Interviewer: What chemical problem does this target site pose for a binder?

Designer: It is a mixed surface. Small and greasy side chains sit in loops beside lysines and arginines, and stretches of loop backbone are open to hydrogen bonding. A binder has to bury apolar surface without stranding polar groups, and it has to live with a lot of positive charge.

Interviewer: Here are the two starting sequences, each numbered sequentially along the chain shown, the nanobody included.
The target, a pentapeptide repeat-containing protein from Chlorophyta, possibly one domain of it: MKAPAPLSKGTSLLLGLAAAASTLTAPPAFAEARLPPIDRDPNRCERAYTGNTIGQANAVSDKILDLRQCNFTGKNLSGKVLSGALLKEATLPNSILRETVLTKAYAVGADFTGADMTNAVIDRVDFRKANLKDVIFANAVITGGQFEGANLEGALFDGALIGNEDAKRLCANPTLTKEGRADVGCRIK
The binder, a nanobody, as it stands at the outset: QVQLVESGGGSVQAGGSLRLSCAASGSLSDDWIFGWFRQAPGKEREGVAALDSLHGLEYYANSVKGRFTVSLDNAKNTVYLQMNSLKPEDTALYYCAAGDSNFHIKVEAEEFPYWGQGTQVTVSA

Designer: One caution applies throughout: the structures and the changes in binding both come from a predictive model, and nothing here is measured at the bench.

Interviewer: The first candidate carries p.Leu57Ile. What does that residue do beforehand?

Designer: Leu57 sits in the binder's CDR2 and packs on the target's Leu35 and Tyr106. The candidate ranks better than the parent sequence, so Ile57 is carried forward. The pose shifts, and Ile57 lies against Ala33 as well as Leu35 and Tyr106. A likely reason is that a branched, apolar side chain suits this greasy patch.

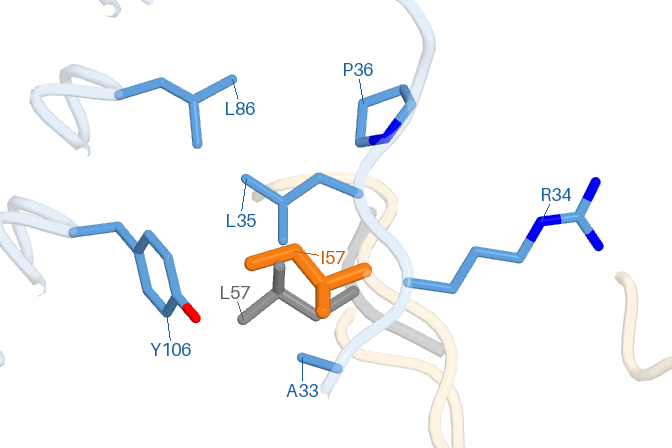
Close-up of p.Leu57Ile, with the old side chain in gray, the new one in orange and target residues in blue, including Ala33, Leu35 and Tyr106. Here and below, any dashes link polar atoms that lie close in one sampled model; the discussion ignores those that don't recur across predictions.

Interviewer: Next come two substitutions together, p.Leu54Ala in CDR2 and p.Asn102Met in CDR3. What are the old contacts?

Designer: Leu54 rests on the target's Lys104, and Asn102 on its Arg124. With both replaced, the candidate ranks far worse, and the parent sequence stays as it is. Ala54 only grazes Ile64, while Met102 moves onto Lys104 in a shifted pose. The small alanine probably gives up useful apolar surface, but the pair can't be separated, so neither change takes the blame alone.

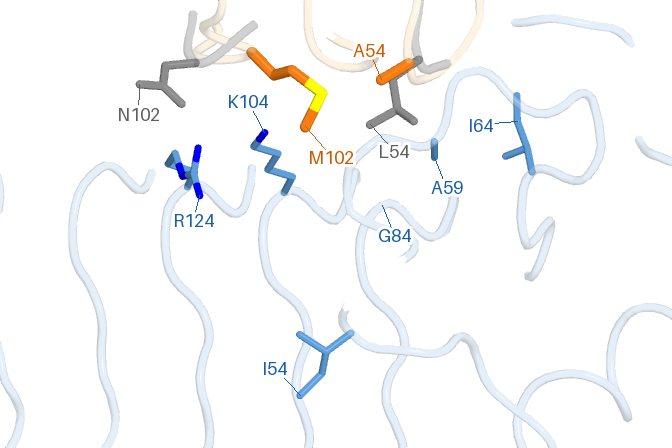
Close-up of p.Leu54Ala and p.Asn102Met, with target residues Ile64, Lys104 and Arg124 among those drawn.

Interviewer: What about p.Gly56Tyr with p.Ser101Tyr?

Designer: Both old residues are marginal. Gly56, in CDR2, just reaches the target's Arg34 and Pro36, and Ser101, in CDR3, skims Lys104. The candidate ranks level with the parent sequence and is not adopted. Tyr56 adds little, whereas Tyr101 now packs on Lys104. Elsewhere, the binder's Lys65 gains a salt bridge with the target's Glu32, its His104 settles on Gln146, and its Ile105 loses Arg128. These gains and losses may roughly cancel.

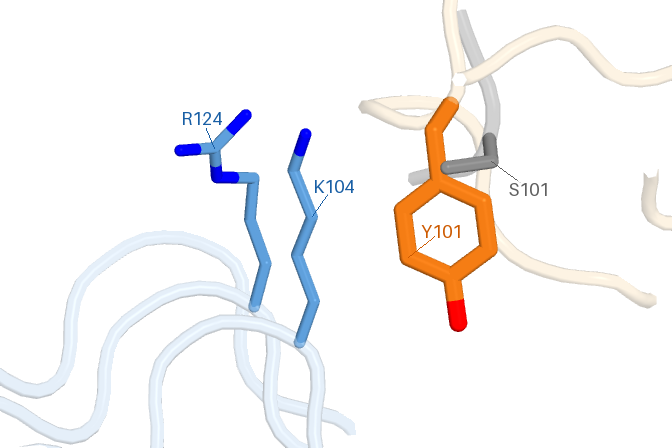
Close-up of p.Ser101Tyr, with target residues Lys104 and Arg124.

Interviewer: And p.Ser101Trp by itself?

Designer: The starting point is the same serine, with its slight touch on Lys104. Again there is no real change in rank, so the serine stays for now. Trp101 covers both Lys104 and Arg124 of the target. Large aromatic rings can sit well against positively charged side chains, yet here the added contact brings no predicted gain by itself.

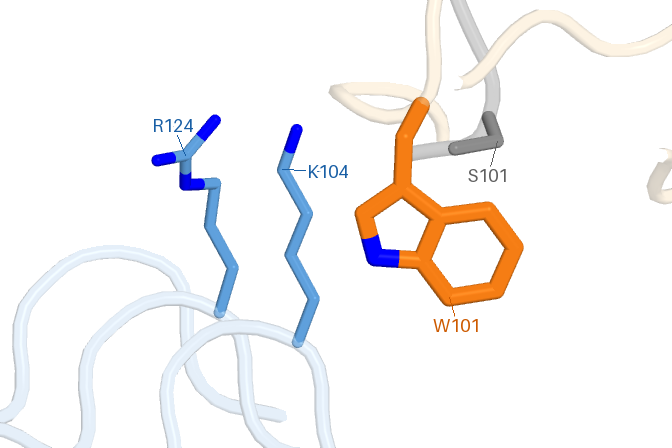
Close-up of p.Ser101Trp, with target residues Lys104 and Arg124.

Interviewer: Now p.Ser101Trp returns with three more CDR3 substitutions: p.Phe103Leu, p.Val107Ile and p.Ala109Pro. What do those positions touch?

Designer: Phe103 barely meets the target's Gln146, Val107 packs on Phe30, and Ala109 has no steady contact. This candidate ranks better, and all four changes join the parent sequence. Leu103 now packs on Arg124, Val125, Asp126, Gly145 and Gln146, and the neighbouring His104 of the binder hydrogen-bonds through its side chain to the backbone of Gly144 and Gly145. Ile107 stays on Phe30, Pro109 still touches nothing steadily, and Ile105 loses Arg128. Since Trp101 alone ranks level, the gain seems to need the other changes, though which of them matter is unresolved.

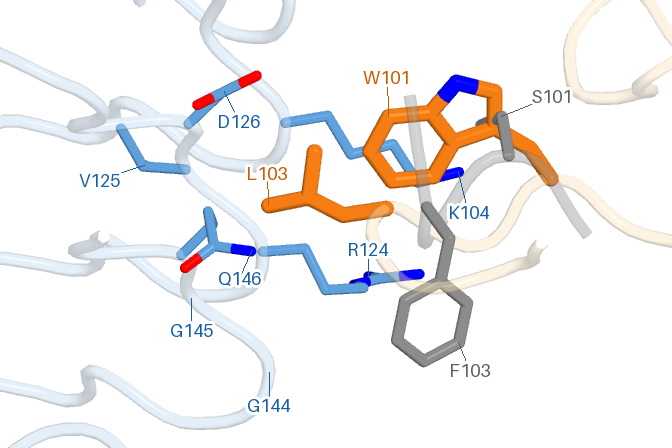
Close-up of p.Phe103Leu and p.Ser101Trp, with target residues Lys104, Arg124, Val125, Asp126, Gly144, Gly145 and Gln146.

Interviewer: Back to CDR2, with p.Ile57Val. What is at stake?

Designer: Ile57 holds Ala33, Leu35 and Tyr106 of the target. The valine version ranks worse and is dropped. Val57 keeps Leu35 and Tyr106 but lets go of Ala33, and the binder's Leu103 loses Val125. Valine is one carbon shorter, so it probably fills the patch less well.

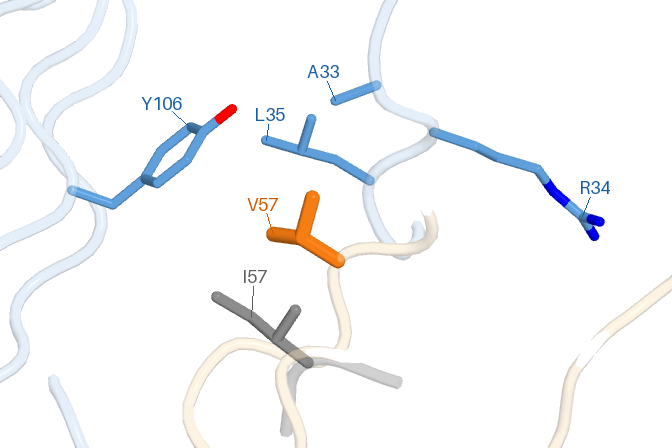
Close-up of p.Ile57Val, with target residues Ala33, Arg34, Leu35 and Tyr106.

Interviewer: What of p.Leu103His?

Designer: Leu103 is the residue with the broad contact, from Arg124 through Asp126 and on to Gly145 and Gln146. With histidine the candidate ranks worse, and leucine stays. His103 finds no steady contact in the shifted pose, and His104 loses its hydrogen bonds to the glycine backbone and its packing on Gln146. The more polar ring appears to be a poor replacement for leucine's apolar surface.

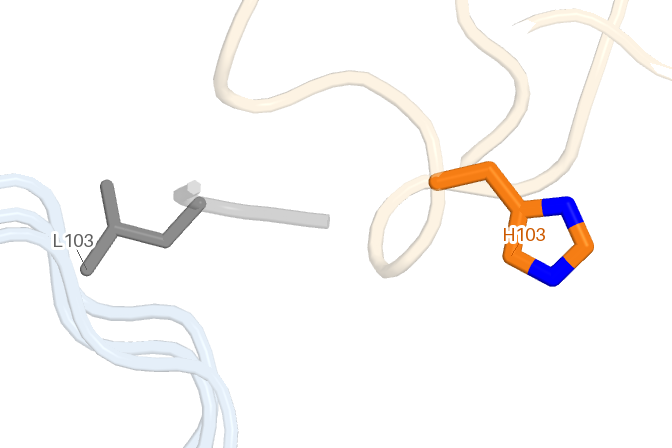
Close-up of p.Leu103His, with the old binder laid onto the new pose and no target residue close enough to be drawn.

Interviewer: Position 54 comes up again, this time as p.Leu54Phe.

Designer: Leu54 still packs on Lys104 alone. The phenylalanine candidate ranks worse, so the parent sequence is unchanged. Oddly, Phe54 touches more of the target, namely Ile64, Gly84 and Lys104, and the binder's Asn62 gains Ala31. The contacts do not explain the drop.

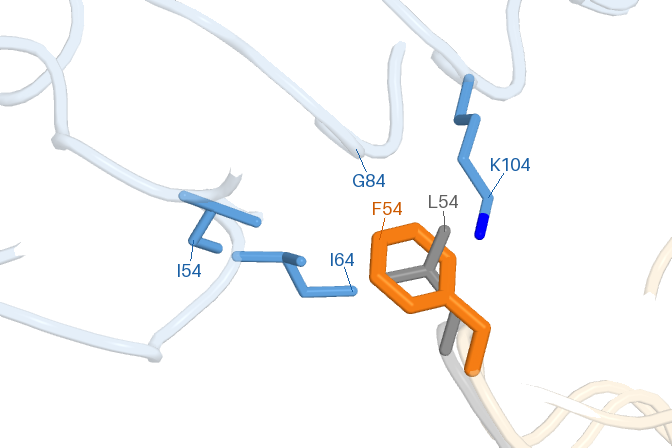
Close-up of p.Leu54Phe, with target residues Ile64, Gly84 and Lys104 among those drawn.

Interviewer: Then p.Phe34Val in CDR1 is paired with p.Leu103Pro. What do they replace?

Designer: Phe34 has no steady contact with the target, while Leu103 has its wide one. The pair ranks better, and both substitutions are kept. Pro103 holds Arg124, Val125, Asp126 and Gln146 and gives up only Gly145. The binder's His104 adds a hydrogen bond to Gln146 and Asn62 packs on Ala31, while Ile57 loses Ala33 and Trp101 loses Arg124. Proline is compact and apolar, which may suit this spot, but the share owed to Val34 is unknown.

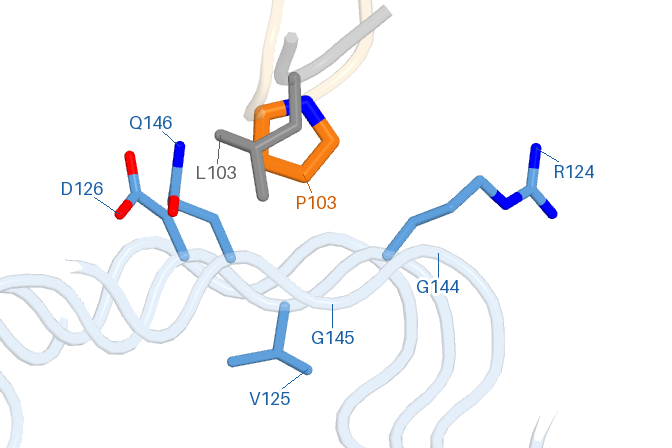
Close-up of p.Leu103Pro, with target residues Arg124, Val125, Asp126, Gly144, Gly145 and Gln146.

Interviewer: Does position 57 accept a polar side chain, as in p.Ile57Gln?

Designer: Ile57 now packs on Leu35 and Tyr106. The glutamine candidate ranks worse and goes no further. Gln57 touches both of those residues and Ala33 too, so contact is not what is missing. More likely, burying a polar amide against greasy neighbours carries a cost.

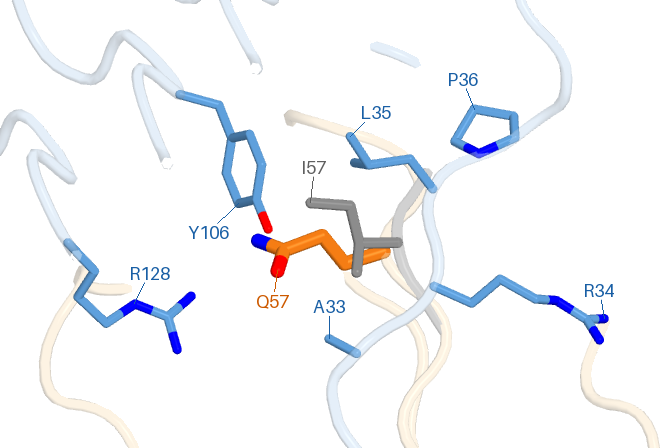
Close-up of p.Ile57Gln, with target residues Ala33, Leu35 and Tyr106 among those drawn.

Interviewer: Four substitutions follow at once: p.Asp30His, p.Ile57Leu, p.Pro103Arg and p.His104Asn. What do they disturb?

Designer: Asp30, in CDR1, scarcely meets Ser61. Ile57 and Pro103 hold the patches already described. His104 is busier: its side chain hydrogen-bonds to the backbone of Gly144 and Gly145 and to Gln146 and Arg169, and it packs on the last two. The candidate ranks far worse, and none of the four is kept. His30 touches nothing steadily, and Leu57 still packs well. Arg103 gains hydrogen bonds to Gly144 and Gln146 but sits near Arg169, a like charge, while Asn104 keeps only its packing on Gln146. That repulsion and the lost hydrogen bonds are plausible causes, though the four cannot be told apart.

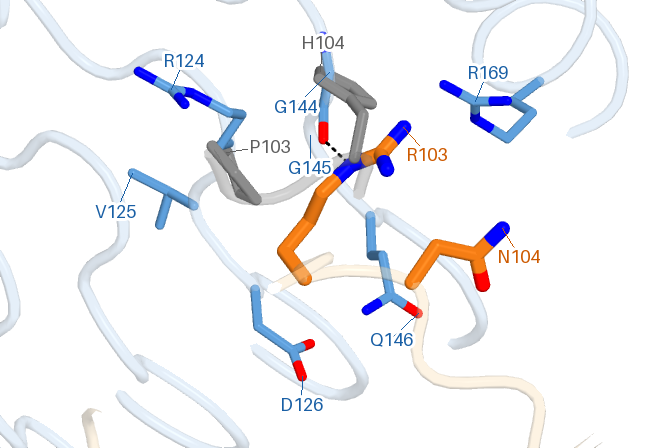
Close-up of p.Pro103Arg and p.His104Asn, with target residues Arg124, Val125, Asp126, Gly144, Gly145, Gln146 and Arg169.

Interviewer: Consider p.Glu58Gln with p.His104Leu. Which bonds are in play?

Designer: Glu58, in CDR2, forms a salt bridge with the target's Arg34 as well as a backbone-to-backbone hydrogen bond, and His104 has the network just described. The candidate ranks about even, so the parent sequence stands. Gln58 keeps the backbone bond without the salt bridge. Leu104 swaps its hydrogen bonds for packing on Gly144, Gln146 and Arg169, which may make up for part of the loss.

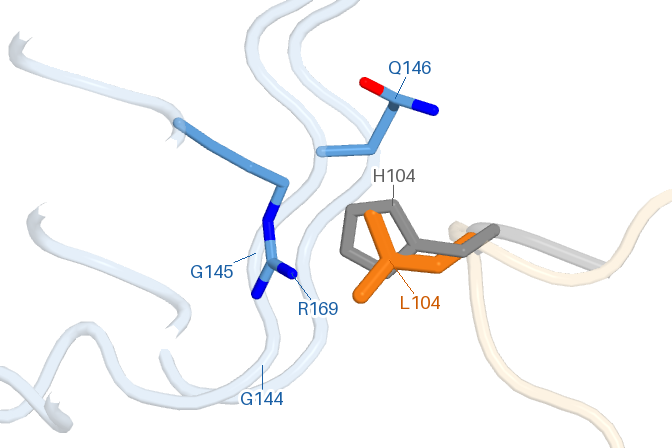
Close-up of p.His104Leu, with target residues Gly144, Gly145, Gln146 and Arg169.

Interviewer: What about p.Trp101Arg?

Designer: Trp101 lies on Lys104. Arginine there ranks far worse, and tryptophan remains. Arg101 has no steady contact, the pose shifts, Pro103 loses Val125 and His104 loses its bond to Gln146. His55 does gain a hydrogen bond to the backbone of Gly84. Placing a positive charge near Lys104 and Arg124 probably causes repulsion.

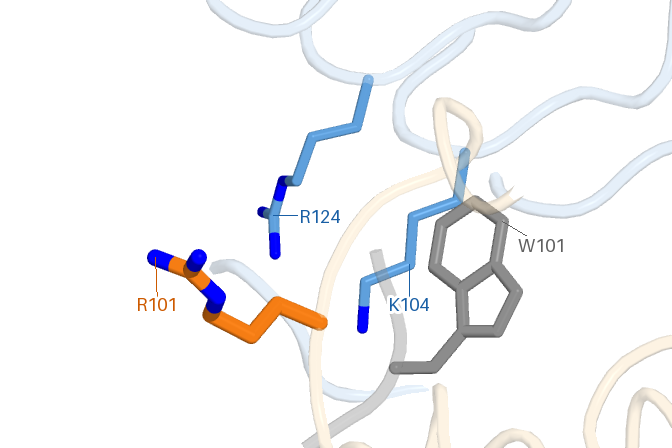
Close-up of p.Trp101Arg, with target residues Lys104 and Arg124.

Interviewer: And p.Asp31Glu, which keeps the charge?

Designer: Asp31, in CDR1, packs on Lys104 and forms a salt bridge with it. The longer acid ranks on a par with the parent sequence and is not taken up. Glu31 makes the same contacts, so the negative charge probably matters more than the side chain's length.

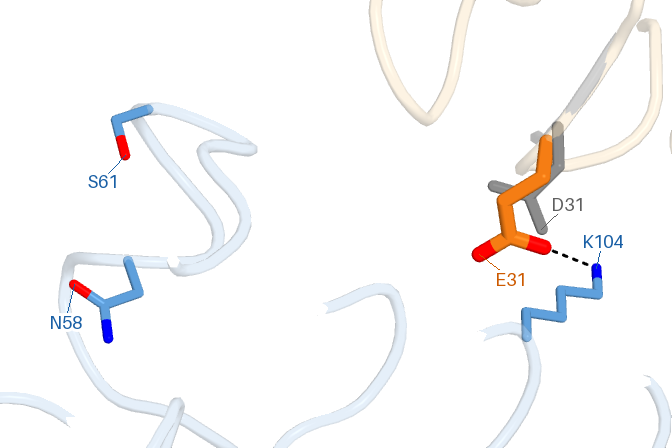
Close-up of p.Asp31Glu, with target residues Asn58, Ser61 and Lys104.

Interviewer: Now p.Asp30Thr with p.Leu54Tyr.

Designer: Asp30 just brushes Ser61, and Leu54 packs on Lys104. The two together rank neither better nor worse, and the parent sequence holds. Thr30 has no steady contact, while Tyr54 reaches Ile64, Gly84 and Lys104. As with phenylalanine, wider contact at 54 earns no predicted advantage.

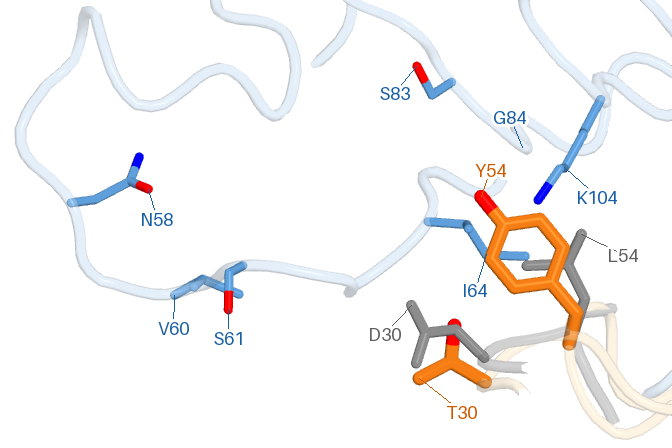
Close-up of p.Leu54Tyr and p.Asp30Thr, with target residues Ser61, Ile64, Gly84 and Lys104 among those drawn.

Interviewer: Which sequence ends up on top?

Designer: The one that gains p.Phe34Val and p.Leu103Pro. Relative to the outset it carries Val34, Ile57, Trp101, Pro103, Ile107 and Pro109, and it ranks far better in predicted binding.
The final binder sequence: QVQLVESGGGSVQAGGSLRLSCAASGSLSDDWIVGWFRQAPGKEREGVAALDSLHGIEYYANSVKGRFTVSLDNAKNTVYLQMNSLKPEDTALYYCAAGDWNPHIKIEPEEFPYWGQGTQVTVSA

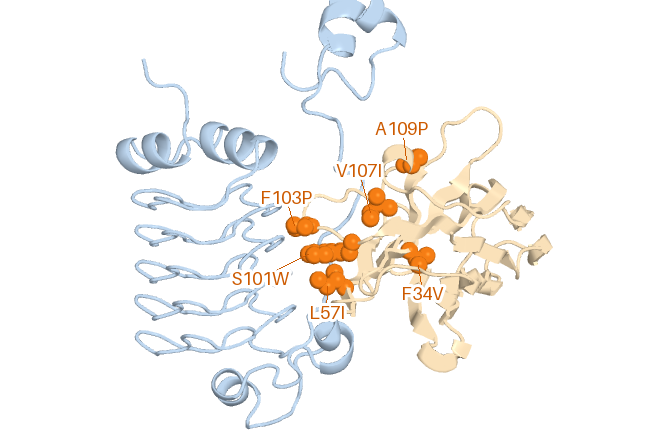
The whole final complex, with the target in pale blue, the binder in pale orange and the side chains that differ from the start as orange spheres.

Interviewer: So what does this target want from a binder?

Designer: The predictions favor an apolar side chain at 57, against Leu35 and Tyr106. Isoleucine ranks above leucine, valine and glutamine there. At 103 they favor a compact apolar residue, leucine or proline, over histidine, and arginine appears only in a group that fares badly. At 101, serine and tryptophan rank level in isolation, but arginine is to be avoided beside Lys104 and Arg124. An acid at 31 pairs with Lys104, and either length serves.

Interviewer: And the less settled positions?

Designer: Leucine is the safe choice at 54: phenylalanine ranks worse, tyrosine gives no gain, and alanine is suspect only as half of a pair. At 104, histidine offers hydrogen bonds and leucine offers packing, with little to choose between them in the one paired test. Tyr59, on Phe30 and Ala33, and Tyr60, bonded through its backbone to Ala31, also support the modelled interface, but no substitution tests them. The broader lesson is to match the chemistry of each patch, because extra contact alone often fails to improve the predicted rank.